The target is the organic solvent tolerance-like N-terminal domain-containing protein from Nitrospirota.

Target sequence: MSRRSFRNSVLILIAVFLAGAATGPNKPALKEREPVVITSKRMTAEKLGDKVMFFEDVMLKKEDMTLYSDQLIVFYDAPTKGVKEIEALGNVVVRREGRVALANRALYYSREEKIVLTGDARIVENENQLGGDRITLYLRDDRSVVEGGRVLFYQEKSLDKKLGR

Starting minibinder sequence: EEFTADGIRIKISEEGGTIDSIEIESEDADKTNRYYLALAEDDSFYLRVAAEDKDKAVVVSFGDLPIVVTVEE

Predicted structure:
């Protein structure tokens, strides 16, 4: 039994301007802890691109993970309106539970809950640093896979300064 | 076309009578905005935006024309 409401493009004309109280849709669905929060100086969205782009001092926060980059692009699936992928470009730093990953580029896949880091990619934990051609962070089971790996060590606190510690 | 509310500047670009793109930035060039990305169940693009130092959000709904911009309380 499908009762899909017809898509009328509608009519909605709504009031663009209901300043004040009324206001539109009641933040539908922003429930518990699922929201992705992004901060940046500038954001653009194109009607036909199925993507939203963020520029300058970008930070993304989702649950216990924080990501920083110069640019970030959210690709969404127009039919379902869900986030499909997120791409971060430039000086990427991902922090989660005391671990930090660095790269020039990252791709977050929403369905798989994983992040693929490329471009001088490396993971830093405590005093150890492991770099590789590609690093995949699986967020659900907190696992990391490094391809083309090389072990790098830092034996002092200089690394803390780079990571803002 | 440009709207300003609560420390947020919204620029809408149109081409041929249809909305082409939206650009949102802080009125203060040194500050960032917080974007809460949420897509409504209908066909509209839904974004809540608040300036860095403010609690009040502006809601931007990007679907069919016209674009809806509302201010939350």
């Amino acid at each position: 039994m499908s009762r899909r409401s017809f898509r009328n493009s509608v009519l909605i004309l709504i009031a663009v301007f209901l300043a004040g109280a009324a206001t539109g849709p009641n933040k539908p669905a922003l429930k518990e802890r699922e929201p992705v929060v992004i901060t940046s100086k500038r954001m653009t969205a194109e009607k036909l691109g199925d993507k939203v782009m963020f520029f300058e001092d970008v930070m993304l926060k989702k649950e216990d993970m924080t990501l920083y980059s110069d640019q970030l692009i959210v690709f969404y699936d127009a039919p379902t309106k869900g986030v499909k992928e997120i791409e971060a470009l430039g000086n990427v730093v991902v922090r989660r539970e005391g671990r930090v990953a660095l790269a020039n580029r990252a791709l977050y896949y929403s369905r798989e809950e994983k992040i693929v880091l490329t471009g001088d990619a490396r993971i830093v934990e405590n005093e150890n640093q492991l770099g590789g051609d590609r690093i995949t962070l699986y967020l659900r089971d907190d696992r990391s896979v490094v391809e083309g790996g090389r072990v790098l060590f830092y034996q002092e606190k200089s690394l803390d300064k780079k990571l803002g510690r | 076309e440009e709207f300003t509310a609560d420390g947020i500047r919204i620029k809408i670009s149109e081409e041929g009578g249809t909305i082409d793109s939206i650009e949102i930035e802080s009125e203060d060039a040194d500050k960032t905005n917080r974007y809460y990305l949420a897509l409504a169940e209908d066909d509209s693009f839904y974004l809540r935006v608040a300036a860095e130092d403010k609690d009040k959000a502006v809601v931007v709904s990007f679907g069919d024309l016209p674009i809806v911009v509302t201010v939350e309380e």

All structures and binding outcomes described here are computed predictions, not measurements.

## Mutant 1

The binder mutations p.Asp30Glu + p.Tyr46Asn leave predicted affinity about the same. Loop residue 30 only grazes target Lys41 in either form. On strand 5, Asn46 gives up the tyrosine's contact with target Pro28, while the binder shifts and its Leu37 and Leu39 reach target Val83, possibly compensating. The starting design remains the baseline.

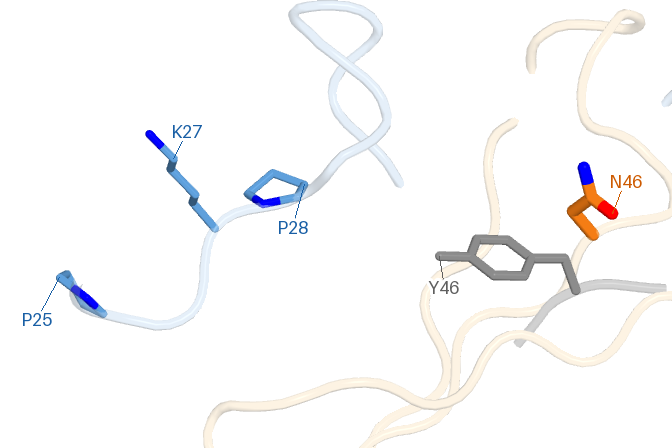
The p.Tyr46Asn site, with the old side chain gray, the new one orange, and target Pro25, Lys27 and Pro28 blue. Only one of the repeated predictions is pictured each time, with dashes for its possible hydrogen bonds; the discussion ignores those that don't recur across predictions.

## Mutant 2

With p.Glu25Lys + p.Tyr35Val, the design is predicted to bind far worse. In the baseline, Glu25 brushes target Lys41 and Arg42, while Tyr35 on strand 4 lies against target Ile38, Ser40, Met43 and Phe54. Valine is probably too small to cover that patch, but the mutant cannot be placed reliably, so this is an inference.

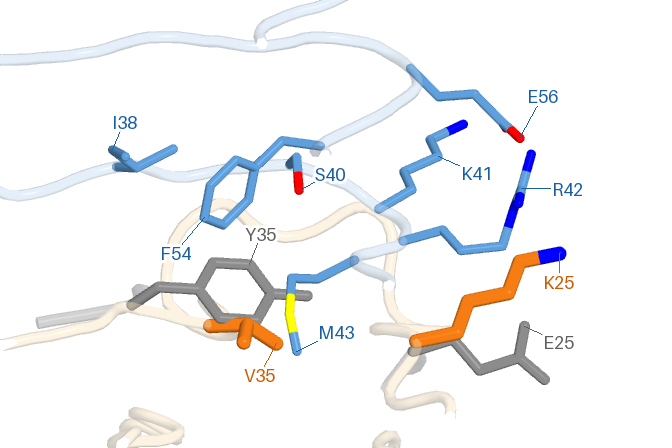
The p.Glu25Lys + p.Tyr35Val mutant overlaid on the baseline pose, with target residues including Ile38, Lys41, Met43 and Phe54.

## Mutant 3

The pair p.Ile22Val + p.Ala38Tyr is predicted to improve binding and becomes the baseline. On strand 3, Val22 keeps the backbone hydrogen bond to target Ala45. Ala38 had no lasting contact, whereas Tyr38 rests on target Pro35, and binder Phe45 now meets target Lys81. Aromatic rings stack well on proline, a plausible benefit, although neither mutation is tested alone.

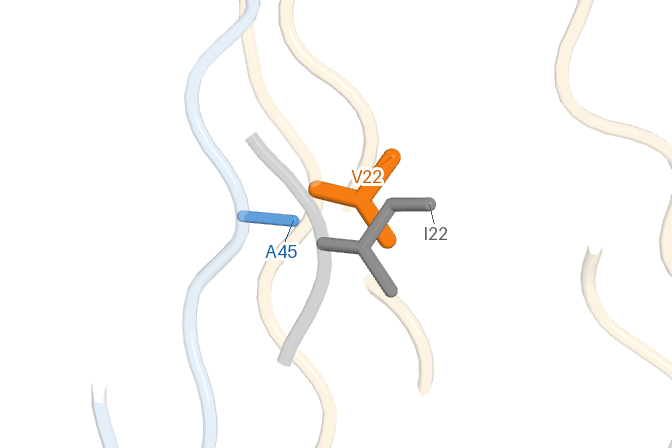
The p.Ile22Val site with target Ala45.

## Mutant 4

Adding p.Ile12Thr + p.Ser26Pro increases predicted affinity, and both are carried forward. Residue 12 has no persistent target contact in either form. Pro26 settles against target Lys41, which serine only skimmed, and its rigid ring may steady strand 3. As the binder shifts, its Val22 packs against target Ala45 and its Tyr35 hydrogen-bonds to the backbone of target Lys41, although its Glu23 loses a salt bridge to target Arg42.

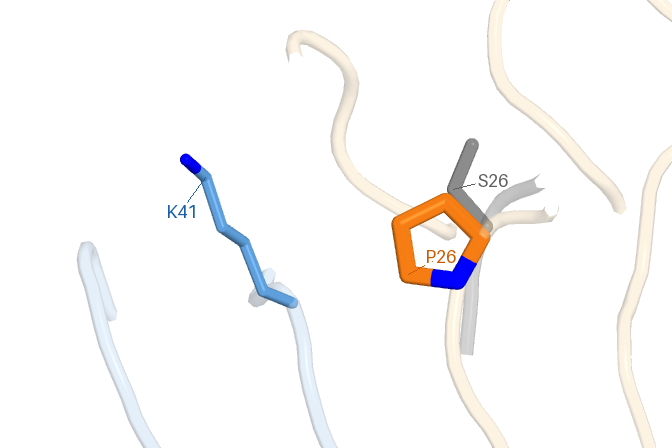
The p.Ser26Pro site with target Lys41.

## Mutant 5

Introducing p.Tyr36Val + p.Leu65Asp makes little difference to predicted binding, so the baseline stays. Val36 only brushes target Pro35 and Val37, where tyrosine sat closely, and loop residue 65 lets go of target Lys47. These contacts may be dispensable, or offset by a new one between binder Arg34 and target Val37.

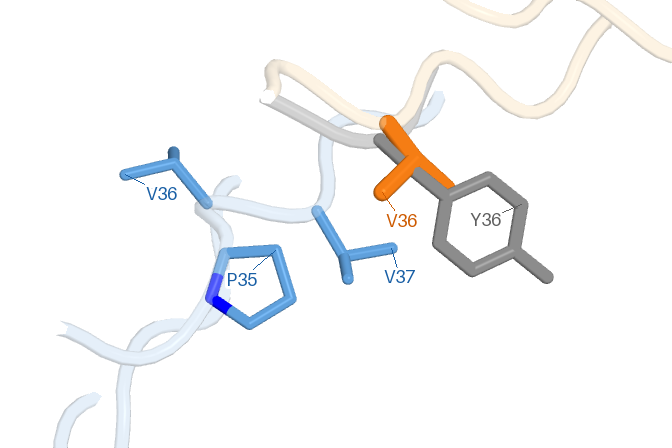
The p.Tyr36Val site with target Pro35, Val36 and Val37.

## Mutant 6

Together, p.Thr32Asn + p.Leu37Tyr are predicted to impair binding severely, and no dependable pose emerges. In the baseline, Thr32 touches target Ser40, and Leu37 nestles among target Val36, Val74 and Val83. Tyrosine may be too bulky and polar for this valine cluster, though the loop mutation could also contribute.

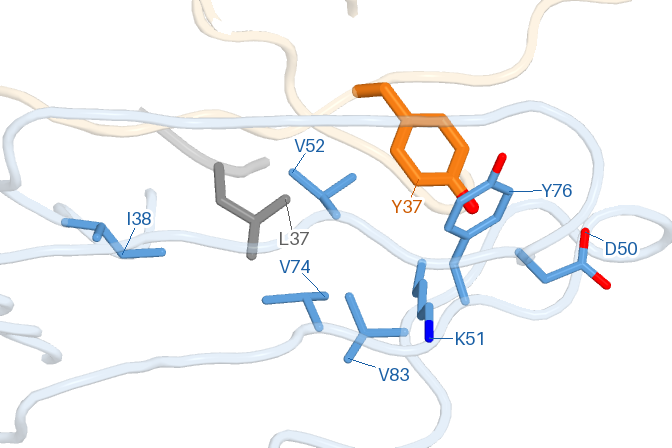
The p.Leu37Tyr mutation overlaid on the baseline pose, with target residues including Ile38, Val74, Tyr76 and Val83.

## Mutant 7

For p.Tyr35Leu + p.Ser44Arg, predicted affinity decreases sharply. Leu35 keeps the backbone bond to target Ile38 and still reaches target Met43 and Phe54, but loses the packing against target Ile38 and Ser40. Lacking a hydroxyl, it also drops the hydrogen bond to target Lys41. Meanwhile, Arg44 brings a positive charge against target Lys81, so either mutation could be responsible.

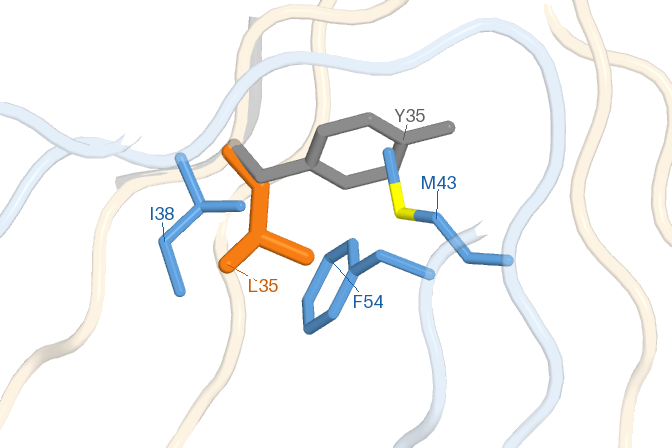
The p.Tyr35Leu site with target Ile38, Met43 and Phe54, the old binder overlaid on the new pose.

## Mutant 8

The mutant p.Leu39Lys + p.Pro66Gly is predicted to bind better and takes over as the baseline. Lys39 abandons the leucine's contact with target Val83, and Gly66 on strand 7 makes only a glancing new contact with target Lys47. The pose shifts and sheds other packing, so the contacts do not explain the gain.

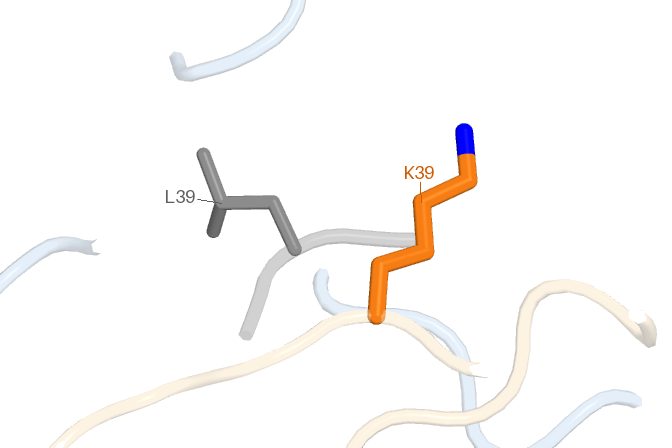
The p.Leu39Lys site, the old binder overlaid on the new pose, with no target residue near enough to draw.

## Mutant 9

Combining p.Ser44Asp + p.Glu73Gln is predicted to impair binding. Ser44 on strand 5 now sits against target Lys81. Aspartate might be expected to attract that lysine, yet hardly reaches it, and binder Leu37 trades target Val83 for Ile38. Residue 73 makes no steady contact either way, which points tentatively to position 44.

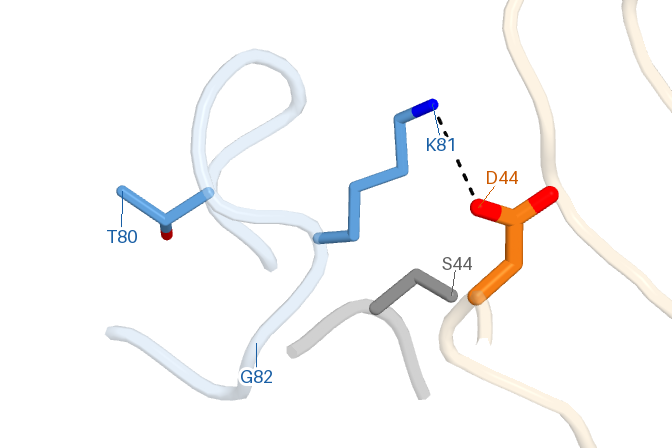
The p.Ser44Asp site with target Thr80, Lys81 and Gly82.

## Mutant 10

With p.Pro26Gly + p.Phe45Ala, predicted affinity decreases. Gly26 retains little of the proline's contact with target Lys41. Ala45 preserves the backbone hydrogen bond to target Lys81, but no longer covers target Val52, Tyr76 and Val83. Both mutations remove nonpolar surface from the interface, and both may carry a cost.

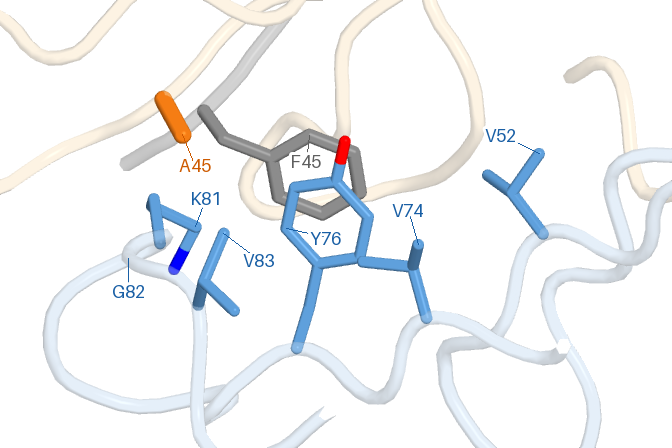
The p.Phe45Ala site with target residues including Val52, Tyr76, Lys81 and Val83.

## Mutant 11

A binder carrying p.Thr12Tyr + p.Ile24Asp is predicted to bind much worse. Ile24 on strand 3 holds target Met43 through both a backbone hydrogen bond and packing. Asp24 does neither, and the binder adopts a different pose. A charge is probably poorly tolerated beside this methionine, while residue 12 still has no stable target contact.

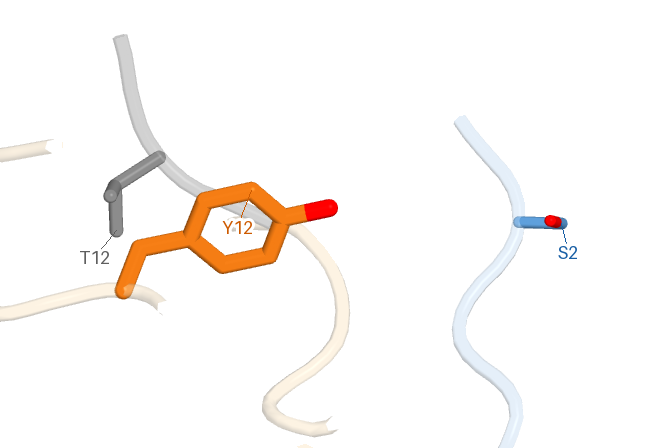
The p.Thr12Tyr site with target Ser2, the old binder overlaid on the new pose.

## Mutant 12

After p.Thr18Phe + p.Leu37Val, predicted affinity is essentially unchanged, and the baseline is kept. Phe18 loses a faint contact with target Lys47, to which binder Asp64 gains a backbone hydrogen bond. Val37 retains its backbone bond and packing with target Val36 but falls short of target Val74 and Val83. A smaller aliphatic residue seems acceptable here.

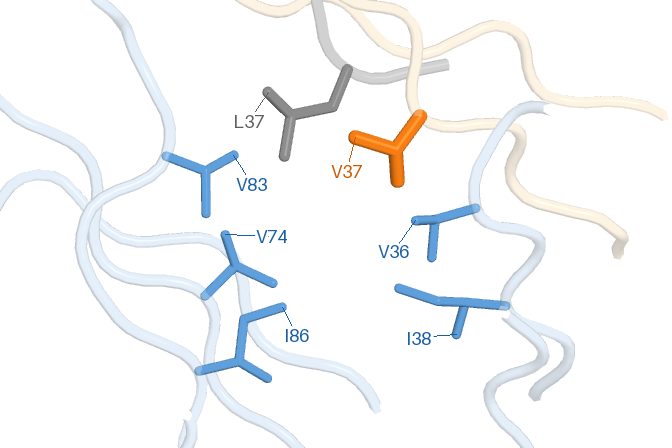
The p.Leu37Val site with target residues including Val36, Val74 and Val83.

## Mutant 13

The mutations p.Val22Ala + p.Glu23Asp are predicted to impair binding greatly. In the baseline, Val22 pairs with target Ala45, and Glu23 lies along target Arg42 and Thr44. The mutant loses these contacts and docks differently. Both replacements are shorter and less suited to a β-strand, which may undermine the pairing of strand 3.

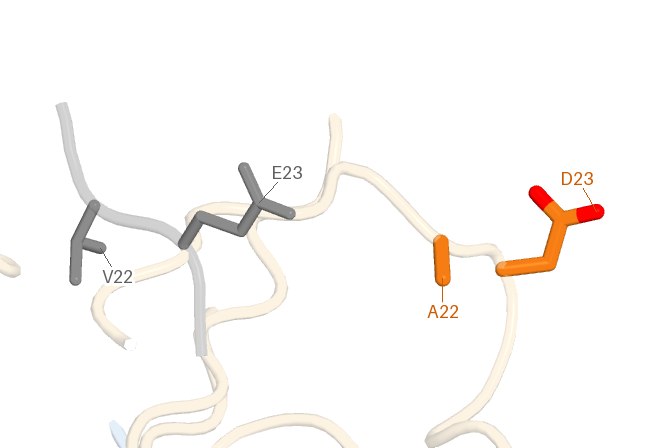
The p.Val22Ala + p.Glu23Asp sites, the old binder overlaid on the new pose, with no target residue near enough to draw.

## Mutant 14

With p.Glu1Lys + p.Asn33Phe, the design is predicted to bind worse. Residue 1 stays clear of the target, and Phe33 on strand 4 keeps the backbone hydrogen bond to target Ser40. Binder Glu23 even regains its salt bridge to target Arg42, so the contacts leave the decline unexplained.

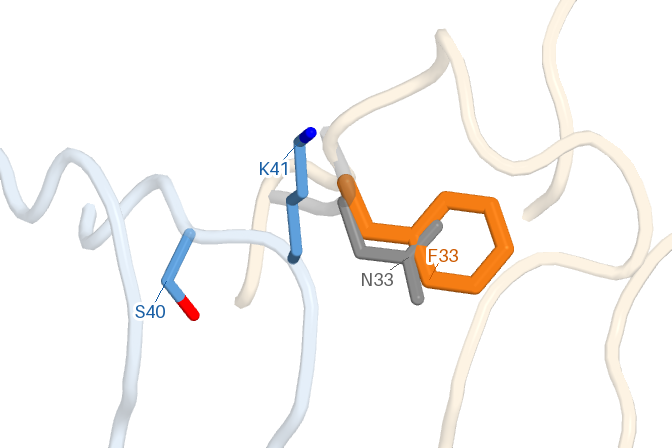
The p.Asn33Phe site with target Ser40 and Lys41.

## Mutant 15

The pair p.Asn33Tyr + p.Phe62Arg brings a large decrease in predicted affinity. Tyr33 preserves the backbone bond to target Ser40. On strand 6, Phe62 covers target Ala45, Val52 and Tyr76, whereas Arg62 keeps only the tyrosine, adding a hydrogen bond to it. A charged group probably suits this largely nonpolar patch poorly, but an aromatic residue at binder position 33 also accompanies the previous decline.

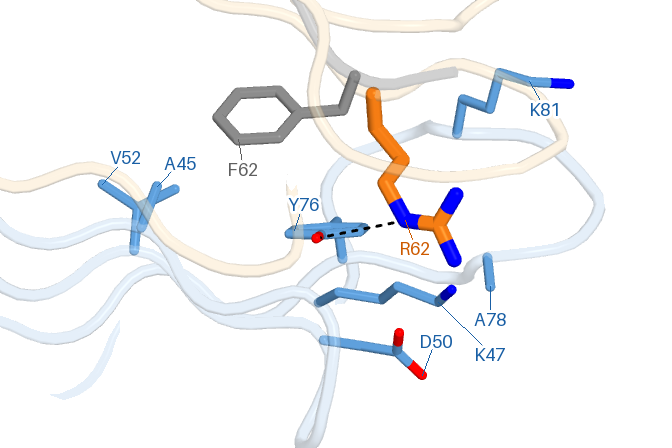
The p.Phe62Arg site with target residues including Ala45, Val52 and Tyr76.

## Mutant 16

The mutant p.Asn33Asp + p.Asp64Ser is predicted to bind far worse, and its position on the target is uncertain. Serine cannot reproduce the salt bridge from loop residue Asp64 to target Lys81. Asp33 may also disturb the backbone pairing with target Ser40, and the two effects cannot be separated.

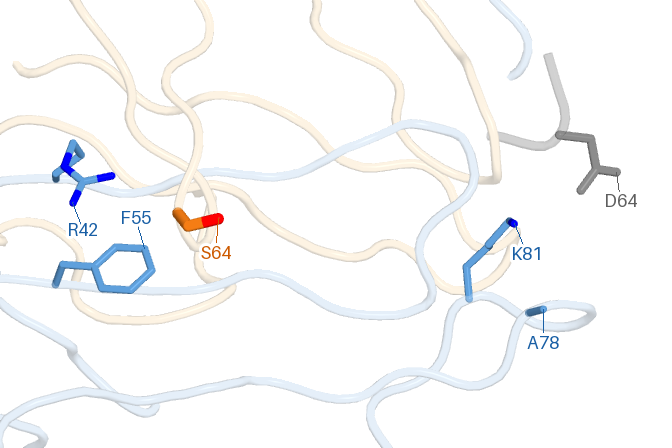
The p.Asp64Ser mutation overlaid on the baseline pose, with target Arg42, Phe55, Ala78 and Lys81.

## Mutant 17

With p.Ser21Lys + p.Phe62Met, the design is predicted to bind about as well as the baseline, which stays in place. Ser21 already touches target Glu46, and Lys21 adds a salt bridge to it and a contact with target Thr44. Met62 keeps target Tyr76 but exchanges target Ala45 and Val52 for Lys81. Methionine may be an adequate nonpolar substitute, or the salt bridge may mask a loss.

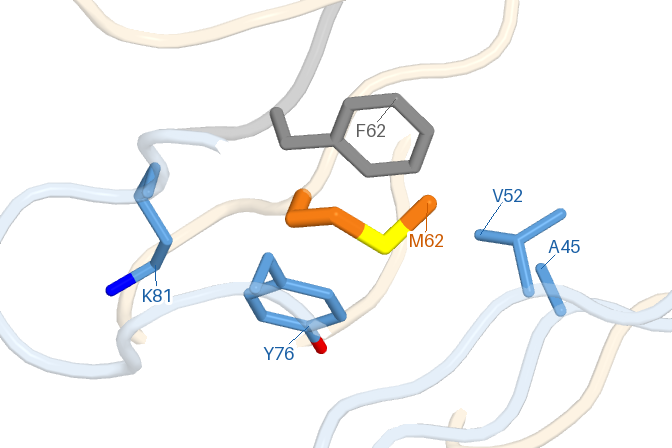
The p.Phe62Met site with target Ala45, Val52, Tyr76 and Lys81.

## Mutant 18

Introducing p.Tyr38Glu + p.Val71Tyr is predicted to impair binding heavily and yields no trustworthy pose. Glu38 removes the ring that rests on target Pro35, a plausible cause. Val71 has only a marginal contact with target Leu13, but a bulky tyrosine on strand 7 could disturb the binder itself.

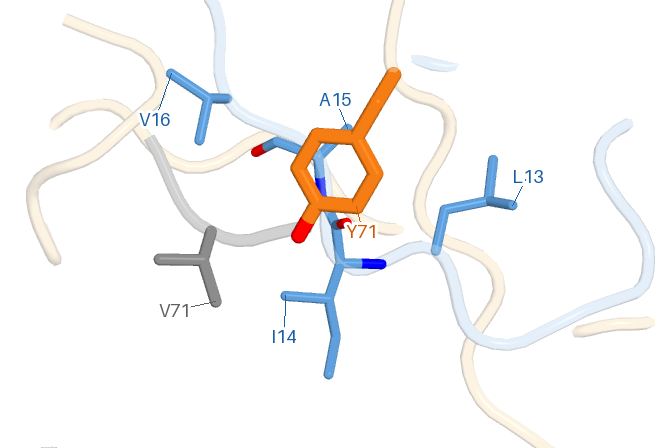
The p.Val71Tyr mutation overlaid on the baseline pose, with target Leu13, Ile14, Ala15 and Val16.

## Mutant 19

For p.Glu23Ala + p.Ser44Arg, predicted affinity decreases steeply. Ala23 loses target Arg42 and scarcely reaches target Thr44, while Arg44 puts a like charge close to target Lys81. The binder shifts, and its Tyr38 leaves target Pro35. Lost packing and charge repulsion may both contribute.

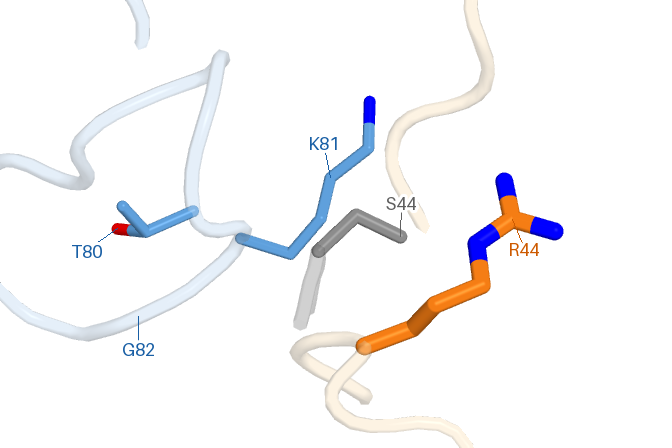
The p.Ser44Arg site with target Thr80, Lys81 and Gly82.

## The resulting design

The best design is mutant 8, which is predicted to bind far better than the start. It carries p.Ile12Thr + p.Ile22Val + p.Ser26Pro + p.Ala38Tyr + p.Leu39Lys + p.Pro66Gly.

Final sequence: EEFTADGIRIKTSEEGGTIDSVEIEPEDADKTNRYYLYKAEDDSFYLRVAAEDKDKAVVVSFGDLGIVVTVEE

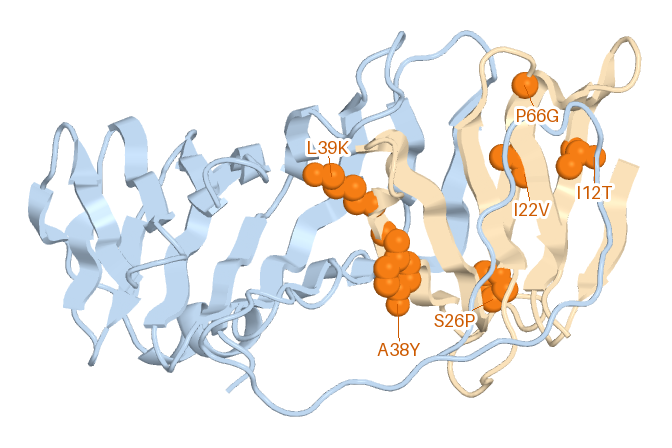
The final complex, with the target pale blue, the binder pale orange and the mutated side chains as orange spheres.

## What this target wants

The predictions favor a binder that pairs backbone to backbone with the target: binder positions 20, 22 and 24 with target Lys47, Ala45 and Met43, and positions 33, 35 and 37 with target Ser40, Ile38 and Val36. Because the mutations come in pairs, the side-chain preferences are inferences.

On strand 3, the favored binder has valine or isoleucine at 22, a long glutamate at 23, nonpolar isoleucine at 24 and proline at 26. On strand 4, it has tyrosine at 35 for both packing and hydrogen bonding, leucine or valine at 37, and a ring at 38 facing target Pro35. Large nonpolar residues at binder positions 45 and 62 cover the area around target Tyr76, while binder Ser44 and Asp64 meet target Lys81.

The predictions argue against trimming binder residues 23, 35 or 45, putting a bulky ring at 37, replacing Asn33, or placing a charge at 24, 38, 44 or 62.